Engineer: The target is an SDR family NAD(P)-dependent oxidoreductase from Alphaproteobacteria: MVSPSLQGRNVLVTGASRGIGYAAAVEAARRGAHVIALARTVSGLEKLDDEVKSAGGSVSLLPADLTDEASLTRLPAALEQRFERLDALVLNAGLLGPLTSIADLQGKEWHETFTTNLHANLALLKLLDPLLQRSEGARVVGVTSRAARVIKPFWGAYAASKAAFDALIQTYAAEQQGGLRANLLDPGPTATSMRKEAMPGEDPSTITPPDVVGARIADMLEPGFDAQGETVAVPRPEGK

The starting design is a 70-residue minibinder: MKKGLTREEYEQAIIELVGKAAEGDPGKQKELLASEEFKEFLEMEVDQLLEDNGDVDLFELLMEFANHMN

Folding the sequences together gives this model.
């Protein structure tokens, strides 16, 4: 008998109420993980709970604002009360920020973009590292963006924040001496969240469904996924 | 987002939301909102809002926009 591949693993997903994070949470739960789903929006987390539980899976809901320092500071103790370890961390929460030229960027908007896309993720890594190190082989996945590497005018705040996030994850990966693996997922252009495509099994669109992205993230959470410090791309439906 | 809107009203709400992110450069804002990529996003997101009766976190909607465009 073969157990589900993520059975017994505790998986924390940020930005879990919609889109890629939601899809990753559902797929990890389908593979036997206990998912800890973190997001601001209670209603999206309740929808996740319903879907996971109706499929026989296991989820804990954690409504939180990752830009709130008090919430972040309490997070390790709250998790330790229920879980002996954390086996995976999916860093998916983010903020679009302003779409404007570098010369016209306002410092406040720049700061807010970096607070969410970089500083909150740094804080999470620092606060949760002790729980991750208790796992025999923890998996960290940072959801990045092609914007970090393929530059477009006006996307500067988002692009810069994601490029810094990439470096953060890659540095964390390079520092690991044990079984922990940290990698990045580049989702490519992704359809809006839970909408099923009208073309099951037919010609794929130029846009990737979120459940395909979520499945790729779940693959990266598997104990046998041994890449370290790599950016994993979701194959684009078209070759362009 | 407000409940019970028509397709056209959700479309306008998304246009205003995404447009606000680019309001600092009206020429590039106009180019973005006219792009085929945005039109595809708009259609899919409106379909989702109609099914969900407008129940969405606007920051998460904007992140889905970012993921769609990249």
């Amino acid at each position: 008998m073969v157990s589900p591949s993520l059975q017994g693993r505790n998986v924390l997903v940020t930005g879990a109420s919609r889109g890629i994070g939601y899809a990753a949470a559902v797929e990890a739960a389908r593979r036997g993980a206990h998912v800890i789903a973190l997001a601001r929006t209670v209603s999206g987390l309740e929808k996740l709970d319903d879907e996971v539980k109706s499929a026989g899976g296991s989820v804990s809901l954690l409504p939180a604002d990752l830009t709130d320092e008090a919430s972040l500071t309490r997070l390790p103790a709250a998790l330790e009360q229920r879980f002996e370890r954390l086996d995976a961390l999916v860093l998916n929460a983010g903020l679009l920020g302003p779409l404007t030229s570098i010369a016209d960027l306002q410092g406040k908007e720049w700061h807010e973009t970096f607070t969410t896309n970089l500083h909150a993720n740094l804080a999470l890594l620092k606060l949760l590292d002790p729980l991750l190190q208790r796992s025999e082989g923890a998996r960290v996945v940072g959801v990045t963006s092609r914007a970090a590497r393929v530059i477009k005018p006006f996307w500067g705040a988002y692009a810069a924040s994601k490029a810094a996030f990439d470096a953060l994850i890659q540095t964390y990966a390079a520092e690991q001496q044990g079984g922990l693996r940290a990698n990045l997922l580049d989702p490519g252009p992704t359809a809006t969240s839970m909408r099923k495509e009208a073309m099951p099994g037919e010609d794929p669109s130029t846009i990737t469904p979120p459940d395909v992205v979520g499945a790729r993230i779940a693959d990266m959470l598997e104990p046998g996924f041994d890449a370290q410090g790599e950016t994993v791309a979701v194959p684009r439906p078209e070759g362009k | 987002m407000k409940k019970g809107l028509t397709r056209e009203e959700y479309e306008q709400a998304i246009i205003e939301l995404v447009g606000k992110a680019a309001e600092g450069d009206p020429g590039k804002q106009k180019e973005l909102l006219a792009s085929e990529e945005f039109k595809e996003f708009l259609e899919m997101e409106v379909d989702q809002l109609l099914e969900d009766n407008g129940d969405v976190d606007l920051f998460e909607l904007l992140m889905e926009f970012a993921n769609h465009m990249n």

Where does it sit?

Analyst: Mostly against target loops, with binder helix 4 supplying much of the contact. The target offers basic side chains, including R18, R40 and K47, and nonpolar ones, including L96, L99, F154 and W155. Every structure and binding outcome here is computed, not measured.

Engineer: Call the best design so far the parent. Its D52, in helix 3, forms a salt bridge with target K47, while its terminal N70 touches A147 and hydrogen-bonds to K152. Should D to I at position 52 with N to H at position 70 be avoided?

Analyst: Yes, predicted binding drops sharply, and the mutant has no reliable placement. Losing those polar contacts may explain it, but neither swap can be blamed alone.

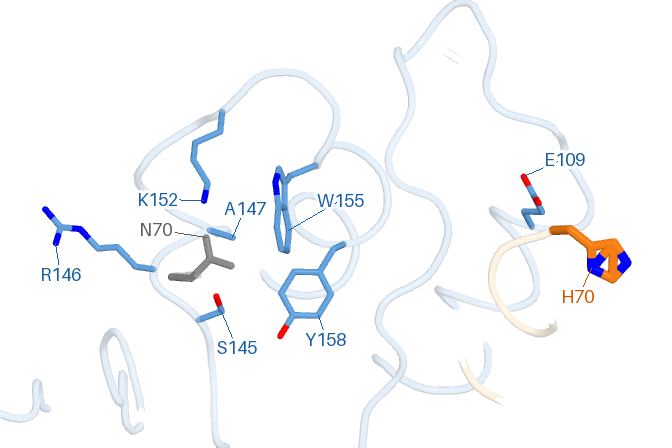
N to H at position 70, overlaid on the parent's pose near target A147 and K152, with the old side chain gray, the new orange and target residues blue. The close-ups each come from a single predicted structure, whose polar contacts are dashed; only those that persist from model to model count as bonds in the text.

Engineer: Binder L61, in helix 4, only grazes target R18. With L to E at position 61, is predicted binding less or more avid than the parent's?

Analyst: Far less avid, and the pose is uncertain. So slight a contact doesn't explain the drop.

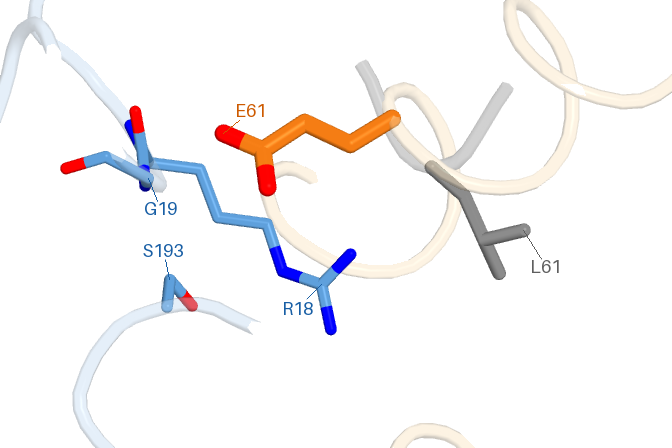
L to E at position 61, overlaid on the parent's pose near target R18, G19 and S193.

Engineer: Binder A22 in helix 1 brushes target L99, and H68 in helix 4 rests on I207. Is predicted binding preserved with A to M at position 22 and H to L at position 68?

Analyst: No, it's reduced, with no dependable pose. Added bulk near L99 or a poorer fit against I207 could be responsible.

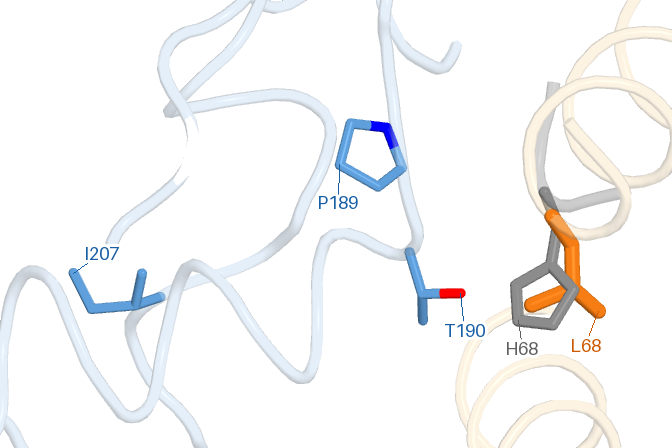
H to L at position 68, beside target P189, T190 and I207.

Engineer: Binder M44, in helix 3, lies against target A191. Should M to E at position 44 be avoided?

Analyst: Yes, modelled binding falls steeply, and the placement is unresolved. A carboxylate probably pays to shed water beside alanine, which offers no compensating charge.

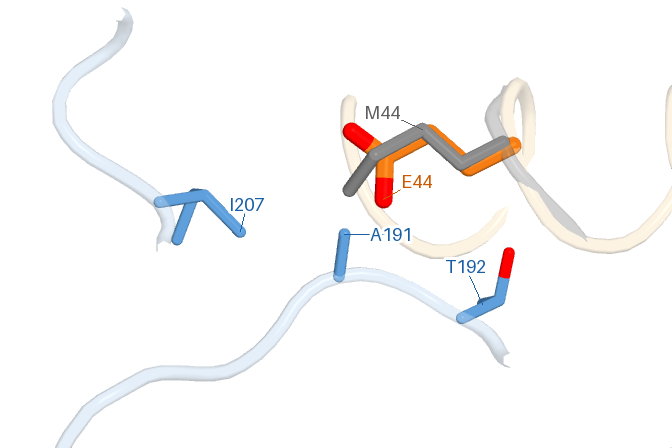
M to E at position 44, overlaid on the parent's pose near target A191 and T192.

Engineer: In the same helix, Q48 hydrogen-bonds to target R18 and leans on R195. Is the mutant with Q to A at position 48 expected to bind less or more avidly?

Analyst: Much less avidly, with no trustworthy pose. Alanine lacks glutamine's reach and hydrogen-bonding amide, which likely matters beside these arginines.

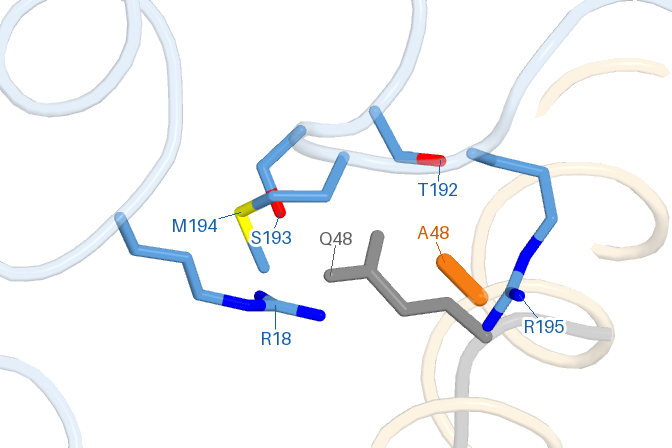
Q to A at position 48, overlaid on the parent's pose near target R18 and R195.

Engineer: Binder F59, in helix 4, sits against target R40 and L95. Is predicted binding preserved with F to D at position 59?

Analyst: Preserved and improved, so this becomes the parent. D59 still touches both residues and adds a salt bridge to R40. Pairing that charge apparently outweighs losing binder A21's packing against L99 and binder D57's hydrogen bond to T41.

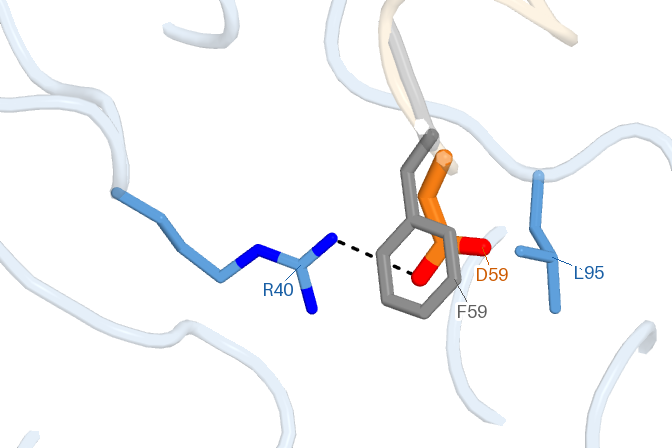
F to D at position 59, beside target R40 and L95.

Engineer: Binder loop residue D25 touches target F154, and F41 in helix 3 meets T192. Should D to M at position 25 with F to Q at position 41 be avoided?

Analyst: Yes, computed binding drops heavily. M25 reaches target L99 as well as F154, but Q41 makes no lasting contact. Despite some new packing elsewhere, binder K28, M44 and E64 stop packing against F154, A191 and R18, respectively. Helix 3 may lose support, though the swaps' effects can't be separated.

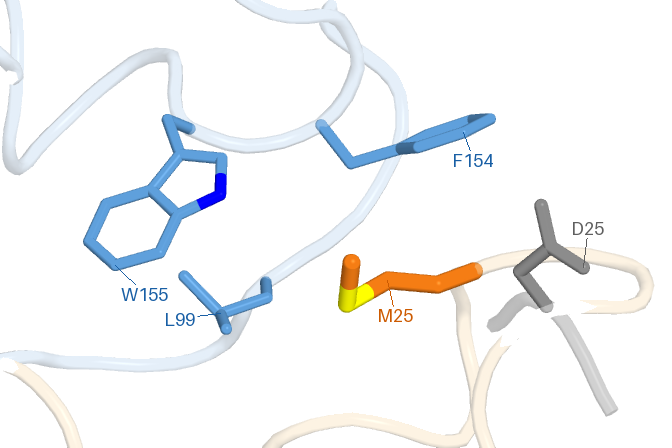
D to M at position 25, near target L99 and F154, with the parent overlaid on the mutant's pose.

Engineer: Binder K28, in helix 2, also contacts target F154. Does K to Y at position 28 make predicted binding less or more avid?

Analyst: More avid, and the swap is carried forward. Y28 nestles against target L99 and F154 and hydrogen-bonds to W155. A ring with a polar tip plausibly suits this aromatic patch better than lysine. Binder N70 also gains hydrogen bonds to S145 and the R146 backbone, while some contacts go, including binder M69's backbone bond to K152.

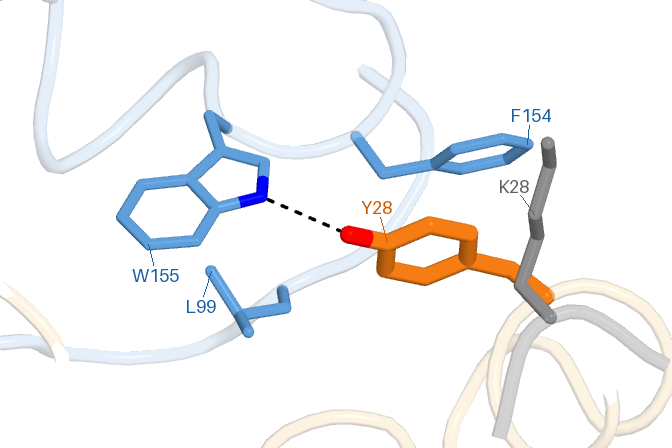
K to Y at position 28, beside target L99, F154 and W155.

Engineer: Back to binder A22 and its light touch on target L99. Is modelled binding preserved with A to F at position 22?

Analyst: No, it's greatly reduced. F22 presses against L99, but binder Y28 loses that contact, and N70 trades target S145 for K152. The new ring may compete with the tyrosine for space.

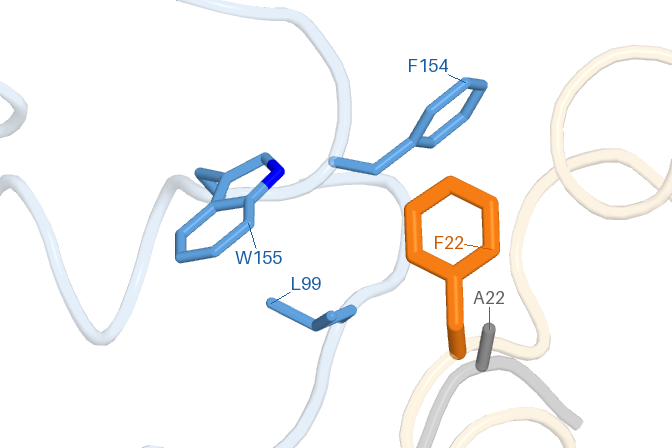
A to F at position 22, beside target L99, F154 and W155.

Engineer: Binder E37, in helix 3, just reaches target K240. Should E to R at position 37 be avoided?

Analyst: Yes, predicted binding is far weaker, with no settled pose. Repulsion from the lysine is possible, although such a marginal contact is thin evidence.

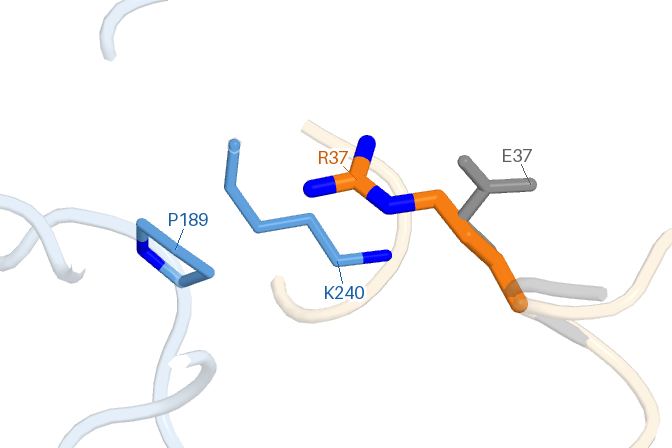
E to R at position 37, overlaid on the parent's pose near target P189 and K240.

Engineer: In this parent, E60 in helix 4 hydrogen-bonds to target S17 and T41. With E to P at position 60, is expected binding less or more avid?

Analyst: Far less avid, and the mutant can't be placed reliably. Proline cannot make those side-chain bonds and may also distort the main contact helix.

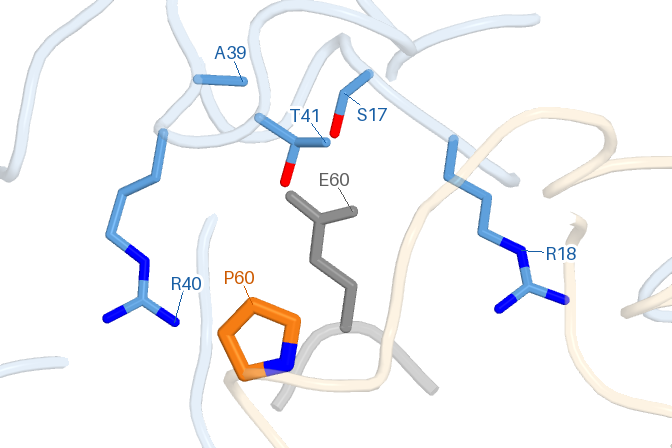
E to P at position 60, overlaid on the parent's pose near target S17 and T41.

Engineer: Binder loop residue G24 skims target T100 and D104, while E45 in helix 3 forms a salt bridge with R18. Does predicted binding survive G to E at position 24 with E to R at position 45?

Analyst: No, it's much reduced, and the geometry is uncertain. Arginine could repel R18, while glutamate could constrain the loop or repel D104. Either swap might be responsible.

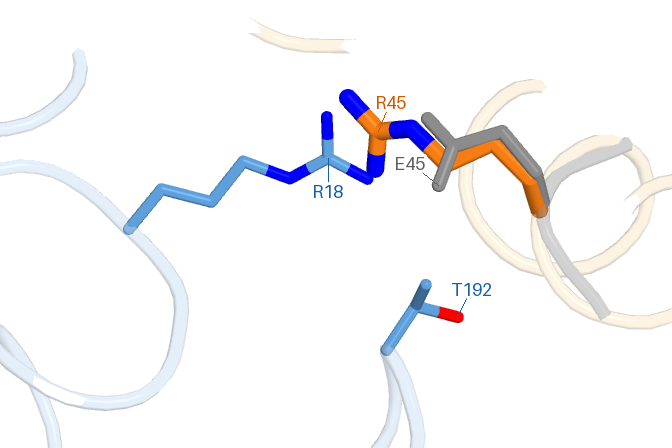
E to R at position 45, overlaid on the parent's pose near target R18 and T192.

Engineer: Binder F65, in helix 4, fits against target L96 and W155. Should F to L at position 65 be avoided?

Analyst: Yes, computed binding drops. L65 only grazes L96 and no longer meets W155, suggesting that leucine is too small to span this patch. Other contacts shift too, with binder E60 losing its bond to T41 and N70 switching from S145 to K152.

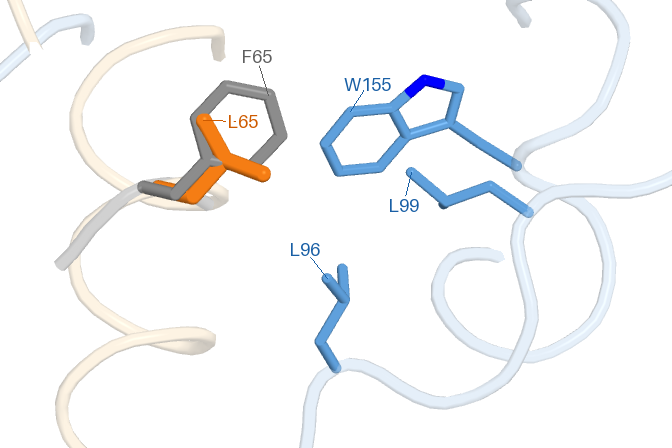
F to L at position 65, beside target L96, L99 and W155.

Engineer: Binder G54, in a loop, has no consistent target contact, and L61 lightly touches target R18. With G to I at position 54 and L to I at position 61, is predicted binding less or more avid?

Analyst: More avid, so both swaps join the parent. I54 rests against target S43, while I61 still only brushes R18. Binder M69 regains its backbone bond to K152, and E64 stops packing against R18. The added surface at S43 may help, but neither swap is isolated.

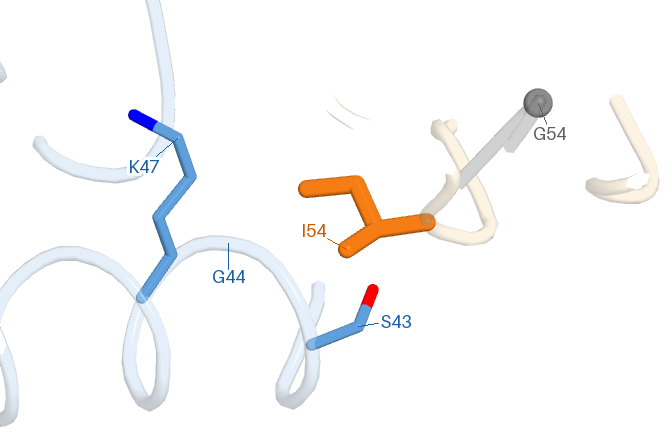
G to I at position 54, near target S43, G44 and K47, with the earlier parent overlaid on the mutant's pose.

Engineer: Binder A22 still makes only glancing contact with target L99. Is modelled binding preserved with A to R at position 22?

Analyst: No, it's sharply reduced, without a dependable pose. Limited room would fit the results with methionine, phenylalanine and arginine alike, although methionine comes paired with another swap.

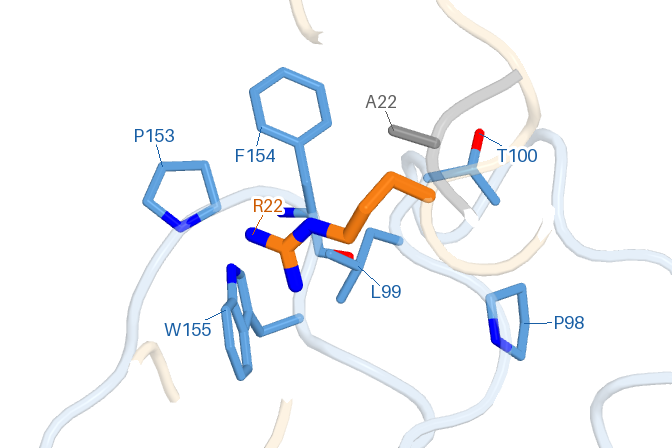
A to R at position 22, overlaid on the parent's pose near target L99, F154 and W155.

Engineer: Which design is best overall?

Analyst: The one combining K to Y at position 28, G to I at position 54, F to D at position 59 and L to I at position 61. It is predicted to bind far better than the start, with a confidently modelled interface.

Its sequence is: MKKGLTREEYEQAIIELVGKAAEGDPGYQKELLASEEFKEFLEMEVDQLLEDNIDVDLDEILMEFANHMN

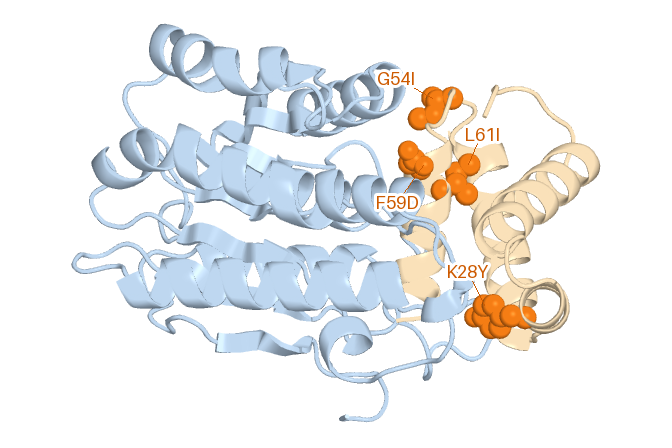
The whole final complex, with the target pale blue, the binder pale orange and side chains that differ from the start as orange spheres.

Engineer: What does this target want from a binder?

Analyst: The predictions favor acidic side chains facing its basic and polar residues. The clearest case is binder D59 against target R40. Binder E45 pairs with R18, D52 with K47, and E60 with S17 and T41, though the evidence for keeping them comes from double swaps or a potentially disruptive proline.

On the nonpolar side, they favor aromatic rings: binder Y28 against target L99, F154 and W155, and F65 across L96 and W155. They also support keeping binder M44 against A191, the I54 and I61 pair, and Q48, although its starting contacts don't persist in the final model.

They disfavor bulky residues at binder position 22, arginine at 37, proline at 60 and the smaller leucine at 65. Glutamate at 44 or 61 also fares badly, so negative charge appears useful only where it can reach a suitable partner.